# Minibinder design against a DUF4180 domain-containing protein

The target is a DUF4180 domain-containing protein from Bacteroidota.

Target sequence: MQIKAHKVQNKEIAEIVSDEIILKTKDDALDLMGSLYYQGFEKIILHEKDISPSFFDLKSGFAGEVLQKFSNYRMQLAIVGDFEKYTSKALRDFIYECNKGKLVNFVSSVSFAID

Starting binder: MERALRVMLSVAEESGNEEMAEAVKEALEILREAEERGESAEEIYRKLTDHVRENPSEIGGPNGGLVYLFQFALDMAFEEERQ

A model of the two together, with the target as the first chain:
Amino acid sequence: MQIKAHKVQNKEIAEIVSDEIILKTKDDALDLMGSLYYQGFEKIILHEKDISPSFFDLKSGFAGEVLQKFSNYRMQLAIVGDFEKYTSKALRDFIYECNKGKLVNFVSSVSFAID
Amino acid sequence: MERALRVMLSVAEESGNEEMAEAVKEALEILREAEERGESAEEIYRKLTDHVRENPSEIGGPNGGLVYLFQFALDMAFEEERQ
Repeated sequence: MQIKAHKVQNKEIAEIVSDEIILKTKDDALDLMGSLYYQGFEKIILHEKDISPSFFDLKSGFAGEVLQKFSNYRMQLAIVGDFEKYTSKALRDFIYECNKGKLVNFVSSVSFAID
Repeated sequence: MERALRVMLSVAEESGNEEMAEAVKEALEILREAEERGESAEEIYRKLTDHVRENPSEIGGPNGGLVYLFQFALDMAFEEERQ
């Protein structure tokens, strides 16, 4: 796992670069955010391929466990990936509502994640 | 706030979790009544948060993770209303 730092205006953004799934449990989320929060990052960029597929199955509860940690730390999250492939109405509506705000965003590229 | 609750209703319906669906419908009623009384976004957020805290088994299901998703949805909606 490597951290690629981006600085946009006064915001420090951490892009997580990995060849493996790095977010498998709620403890993984806590460890990651705790470390990055302590280093001064305000926003984390994760790639969809590096997140357990159960995150995108809302009834599993995993997304809730992860996202609560981001909310508690007031840490912004952007997930970069291809979300048009998902067919669940609940997931599509959840993504749509998240994308209206800044706390959690689902975007197609890193450029959109740091914008 | 209503849109966030309707997403949670969709989650409950897709999972077949009738207890969660009823808890979400109760939250929608709480919201409707509070809006009719002209309550503030903060007052509504507190009432809905209390509702989640009072119904953790109904909302959380077997692993409890859905209670966190429900609370996240409330937090997200409240933050958007404050900005």

All structures and outcomes here are computed rather than measured, and real binding may differ.

## 1. Glu80Leu

Glu80, on helix 5 of the binder, only grazes target Glu97, Lys100 and Gly101. With Glu80Leu, the binder is predicted to bind more readily, and this variant replaces the starting design as the reference. Leu80 rests against target Lys100. Leucine may suit the lysine's hydrocarbon stem, and it removes a negative charge near target Glu97.

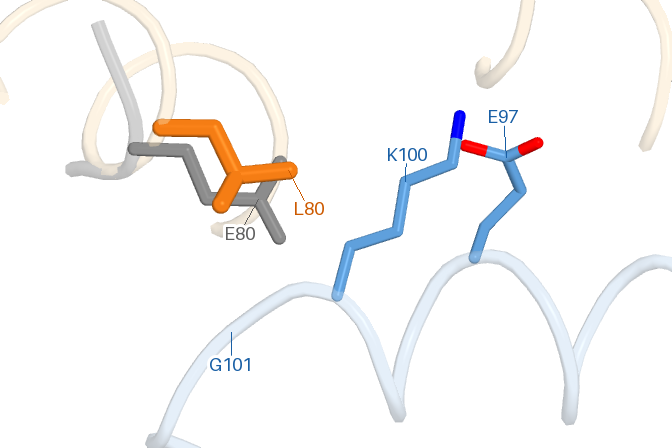
Glu80Leu, with the old side chain gray, the new one orange, and target Glu97, Lys100 and Gly101 blue. Here and below, any dashes link polar atoms that lie close in one sampled model; some don't hold up in repeat predictions, and the text doesn't count them.

## 2. Glu14Lys + Asn63Glu

Binder Glu14, on helix 1, hydrogen-bonds to target Ser88 and the backbone of Lys89 and Ala90, while binder loop residue Asn63 bonds to the backbone of target Ser60. There is reason to expect that Glu14Lys + Asn63Glu makes binding much weaker. Neither new residue holds a steady contact, and binder Ser10 leaves target Ala90. The lost hydrogen bonds probably matter, though the two mutations cannot be weighed separately.

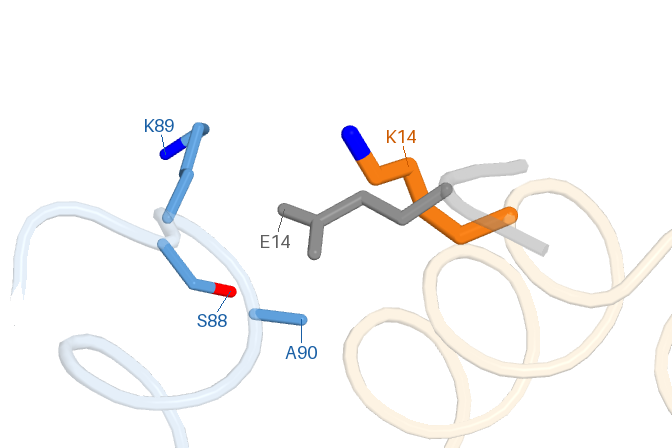
Glu14Lys beside target Ser88, Lys89 and Ala90.

## 3. Val11Phe

Binder Val11, on helix 1, lies against target Leu58 and Lys59. The Val11Phe variant shows greatly reduced predicted binding. Phe11 keeps both partners and adds target Ala90, but binder Ser10, Ser15 and Asn63 lose contacts. The ring may be too bulky to let its neighbours settle.

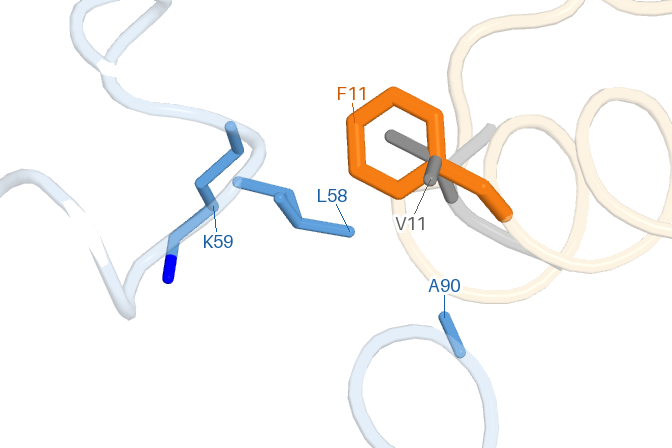
Val11Phe beside target Leu58, Lys59 and Ala90.

## 4. Asp75Pro

Binder Asp75, on helix 5, hydrogen-bonds to target Ser71. The Asp75Pro variant is expected to bind far less strongly, and it cannot be placed reliably on the target. Proline lacks the backbone amide hydrogen that a helix uses, so it probably distorts this contact helix.

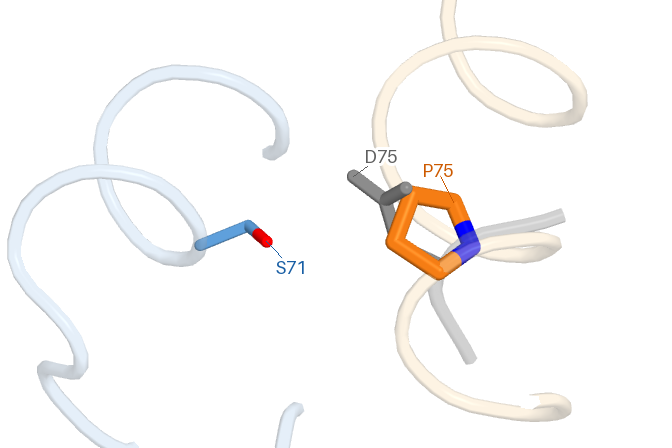
Asp75Pro laid onto the reference pose, beside target Ser71.

## 5. Val7Met + Ser10Ile

On binder helix 1, Val7 touches target Asp93 and Phe94, and Ser10 touches target Ala90. The Val7Met + Ser10Ile change seems to hurt predicted binding badly. Those contacts persist and Ile10 also reaches target Lys89, but binder Glu14 loses its bonds to the target backbone. One or both larger side chains may push it out of position.

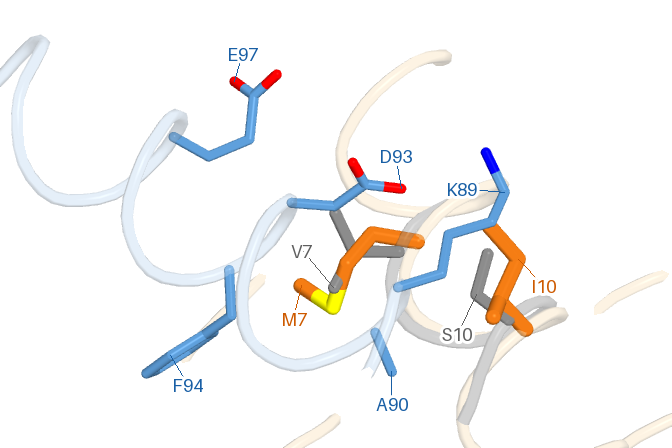
Val7Met + Ser10Ile beside target Lys89, Ala90, Asp93, Phe94 and Glu97.

## 6. Gly65Ser

Binder Gly65, on helix 5, makes only glancing contact with target Gly61, Gly64 and Glu65. With Gly65Ser, the binder is predicted to bind about as before, and the reference stays. Ser65 meets target Gly61 and Glu65 and bonds to the backbone of target Ser60, while binder Asn63 loses its own bond there. The gain and loss may cancel.

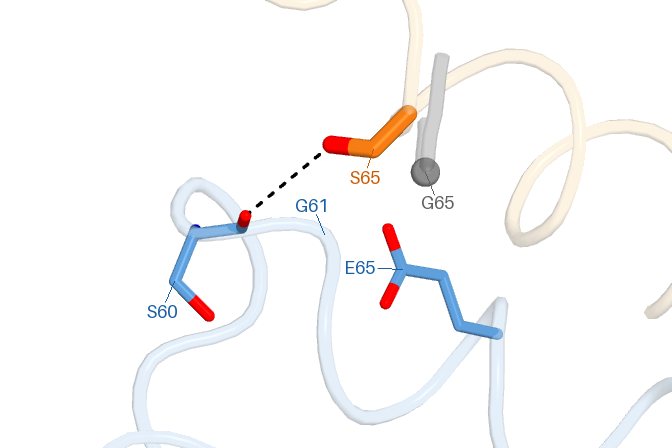
Gly65Ser beside target Ser60, Gly61 and Glu65.

## 7. Arg3Tyr + Val11Leu

On binder helix 1, Arg3 lies against target Glu97, and Val11 against target Leu58 and Lys59. Arg3Tyr + Val11Leu is expected to make binding weaker. Tyr3 hydrogen-bonds to target Asp93 and touches Tyr96 and Glu97, while Leu11 adds target Ala90. These added contacts do not explain the decline, and neither mutation can be singled out.

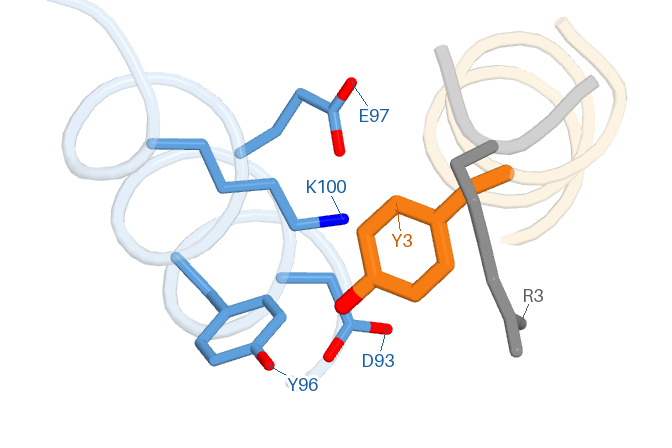
Arg3Tyr beside target Asp93, Tyr96, Glu97 and Lys100.

## 8. Glu14Ile

Binder Glu14 hydrogen-bonds to target Ser88 and the backbone of Lys89 and Ala90, where a helix begins. The Glu14Ile variant shows sharply reduced modelled binding. Ile14 merely brushes target Lys59 and Ala90, and binder Ser10 loses its contact. Glutamate likely caps the exposed amide groups of that target helix, which a hydrocarbon side chain cannot do.

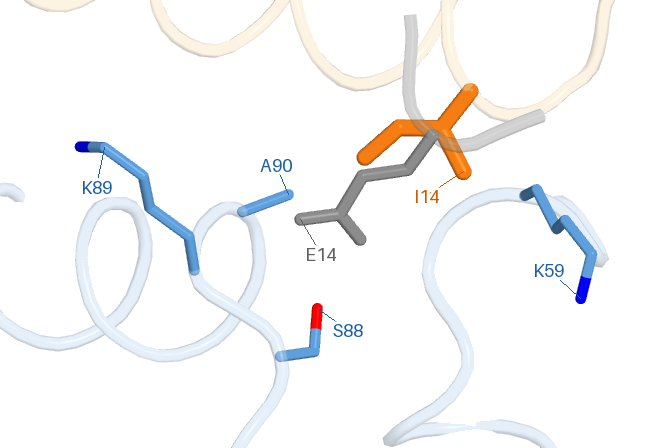
Glu14Ile beside target Lys59, Ser88, Lys89 and Ala90.

## 9. Leu69Ile

Binder Leu69, on helix 5, nestles against target Leu58, Gly64 and Phe94. The Leu69Ile variant is predicted to bind much less strongly. Ile69 keeps the first two partners but loses Phe94. The side chains are equal in size, so shape is the likely cause: isoleucine branches closer to the backbone.

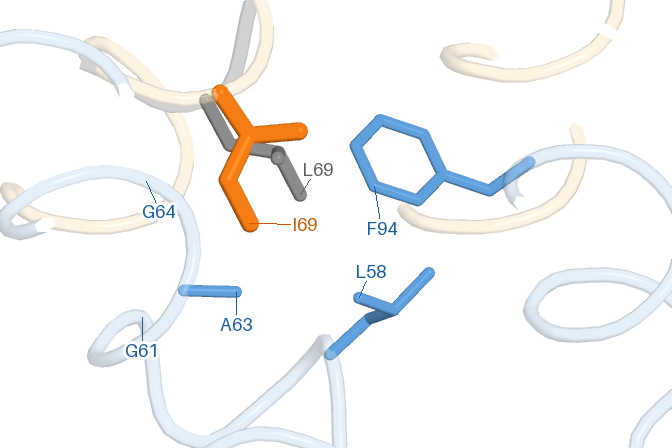
Leu69Ile beside target Leu58, Gly61, Ala63, Gly64 and Phe94.

## 10. Ala4Met

Binder Ala4, on helix 1, has no lasting contact with the target. The Ala4Met change seems to help predicted binding, and it joins Glu80Leu in the reference. Met4 reaches target Phe94 and Glu97, while binder Met76 trades target Glu97 for Leu103. The added nonpolar packing apparently outweighs a lost bond between binder Glu14 and target Lys89.

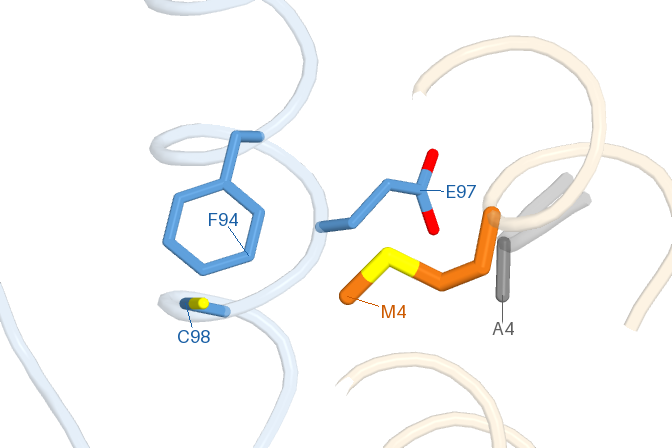
Ala4Met beside target Phe94, Glu97 and Cys98.

## 11. Val11Phe

In the reference carrying Met4, binder Val11 still touches target Leu58 and Lys59. With Val11Phe, the binder is predicted to bind far less readily. Phe11 gains no partner, and binder Met4, Ser10 and Leu66 lose target Phe94, Ala90 and Gly61, respectively. A large penalty in both backgrounds suggests there is too little room for a ring.

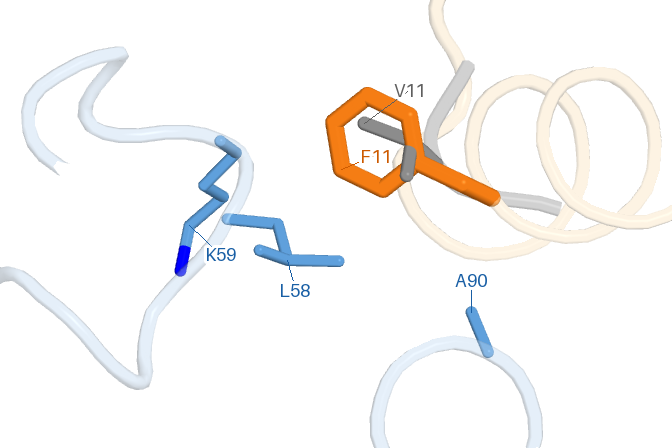
Val11Phe with target Leu58, Lys59 and Ala90.

## 12. Met4Phe + Leu80Arg

Binder Met4 rests on target Phe94 and Glu97, and binder Leu80 on target Lys100. There is reason to expect that Met4Phe + Leu80Arg makes binding much weaker. Phe4 adds target Cys98, and Arg80 forms a salt bridge with target Glu97 but sits near the positive Lys100. Binder Leu66 and Phe72 lose target Gly61 and Leu103, respectively. Ring bulk, charge repulsion or both could be responsible.

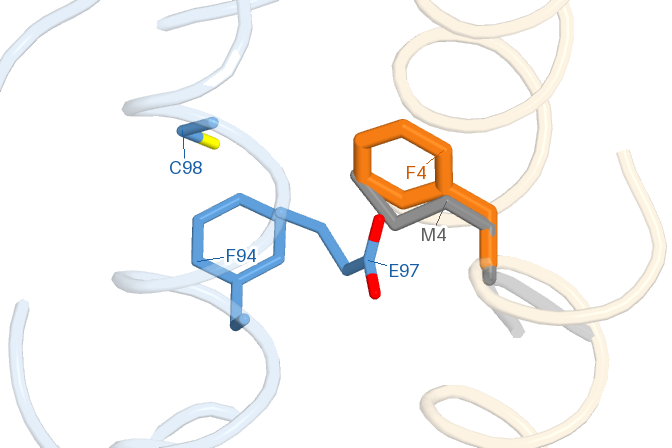
Met4Phe beside target Phe94, Glu97 and Cys98.

## 13. Gly65Ser

With Met4 in place, binder Gly65 still just skims target Gly61, Gly64 and Glu65. The Gly65Ser variant shows reduced predicted binding. Ser65 touches target Gly61 and Glu65, and binder Asn63 again loses its bond to target Ser60. This time serine supplies no replacement bond, which may explain why a previously neutral mutation now carries a cost.

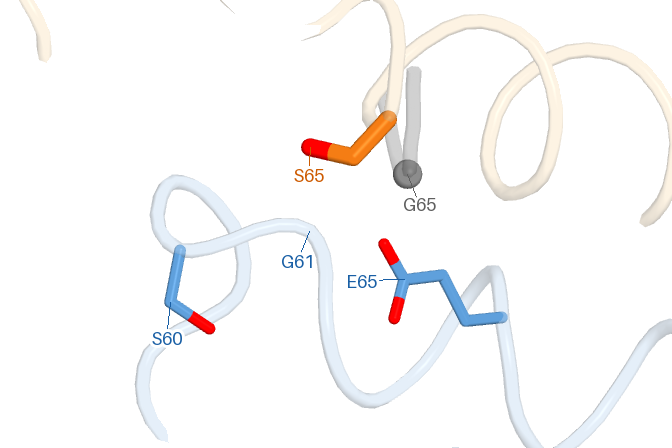
Gly65Ser with target Ser60, Gly61 and Glu65.

## 14. Pro62Lys + Leu80Ile

Binder Pro62 lies in a loop with no stable target contact, and binder Leu80 touches target Lys100. The Pro62Lys + Leu80Ile variant is expected to bind more strongly and becomes the reference. Lys62 also finds no stable partner, and Ile80 stays against target Lys100. The contacts reveal neither the reason for the gain nor which mutation provides it.

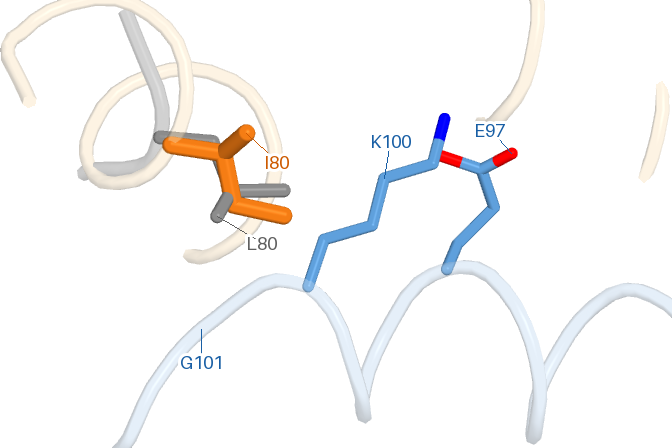
Leu80Ile beside target Glu97, Lys100 and Gly101.

## 15. Glu14Trp

In this reference, binder Glu14 bonds to target Ser88 and the backbone of both Lys89 and Ala90. The Glu14Trp change seems to hurt predicted binding. Trp14 forms no consistent contact, suggesting that a large aromatic surface cannot stand in for the carboxylate's hydrogen bonds.

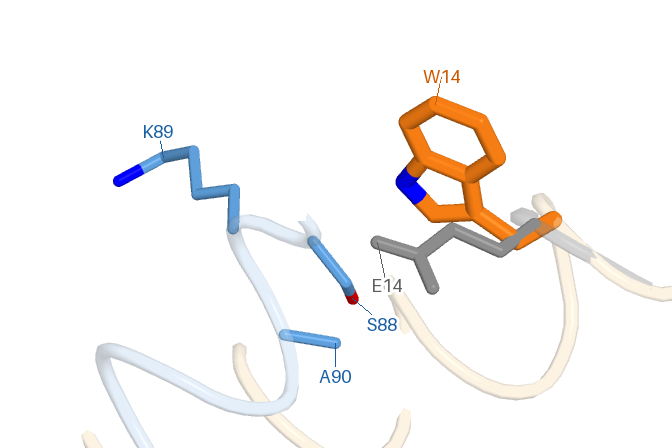
Glu14Trp beside target Ser88, Lys89 and Ala90.

## 16. Gln83Tyr

Gln83, at the binder's C-terminus, lightly brushes target Lys100, Gly101 and Lys102. With Gln83Tyr, the binder is predicted to bind less readily. Tyr83 does not settle against the target, but losing such faint contacts offers little explanation.

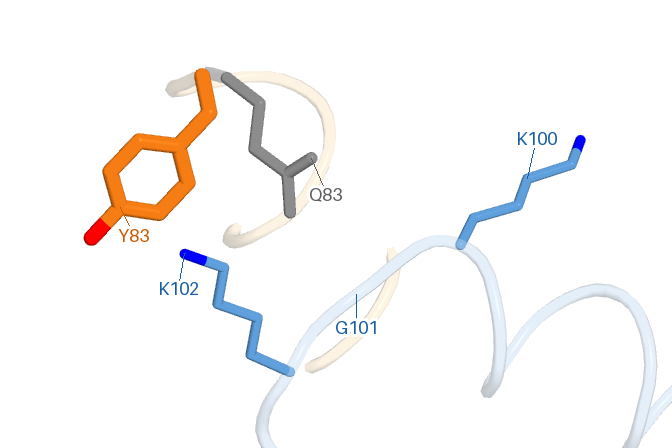
Gln83Tyr beside target Lys100, Gly101 and Lys102.

## 17. Met76Asp

Binder Met76, on helix 5, sits against target Cys98 and Leu103. Met76Asp is expected to make binding much weaker. Asp76 hardly reaches those residues or target Glu97, and contacts gained by binder Met8, Asp75 and Ile80 do not compensate. Aspartate is probably too short and polar for this patch, and target Glu97 may repel it.

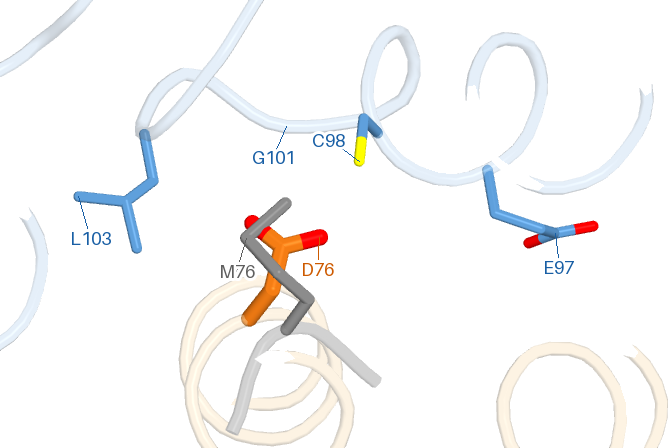
Met76Asp beside target Glu97, Cys98, Gly101 and Leu103.

## Final design

The best design is variant 14, which carries Ala4Met + Pro62Lys + Glu80Ile relative to the start. It is predicted to bind far better than the starting binder, and its interface is modelled with confidence.

Final binder: MERMLRVMLSVAEESGNEEMAEAVKEALEILREAEERGESAEEIYRKLTDHVRENPSEIGGKNGGLVYLFQFALDMAFEIERQ

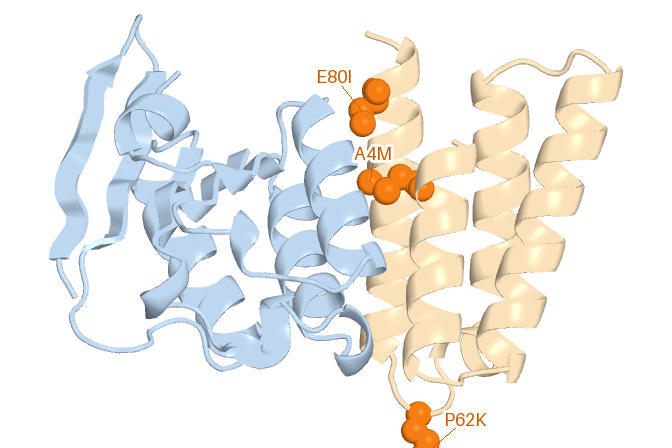
The final complex, with the target pale blue, the binder pale orange, and the side chains from Ala4Met + Pro62Lys + Glu80Ile as orange spheres.

## What the target wants from a binder

The predictions favor closely fitted nonpolar side chains on binder helices 1 and 5. Binder Met4, Val7, Leu69 and Phe72 gather around target Phe94, with leucine clearly preferred to isoleucine at 69. Binder Met76 covers target Cys98 and Leu103, a compact valine at 11 fits target Leu58 and Lys59, and leucine or isoleucine at 80 suits target Lys100.

Among polar contacts, they favor glutamate at binder position 14, bonded to target Ser88 and the backbone of Lys89 and Ala90. The bond from binder Asn63 to target Ser60 also appears worth keeping, along with the binder's nearby Gly65.

The predictions argue against replacing binder Glu14 with a hydrophobic residue, and against phenylalanine at 11, proline at 75, aspartate at 76 and tyrosine at 83. Larger side chains deserve caution where the surfaces already meet, since their new contacts often come at the expense of existing ones.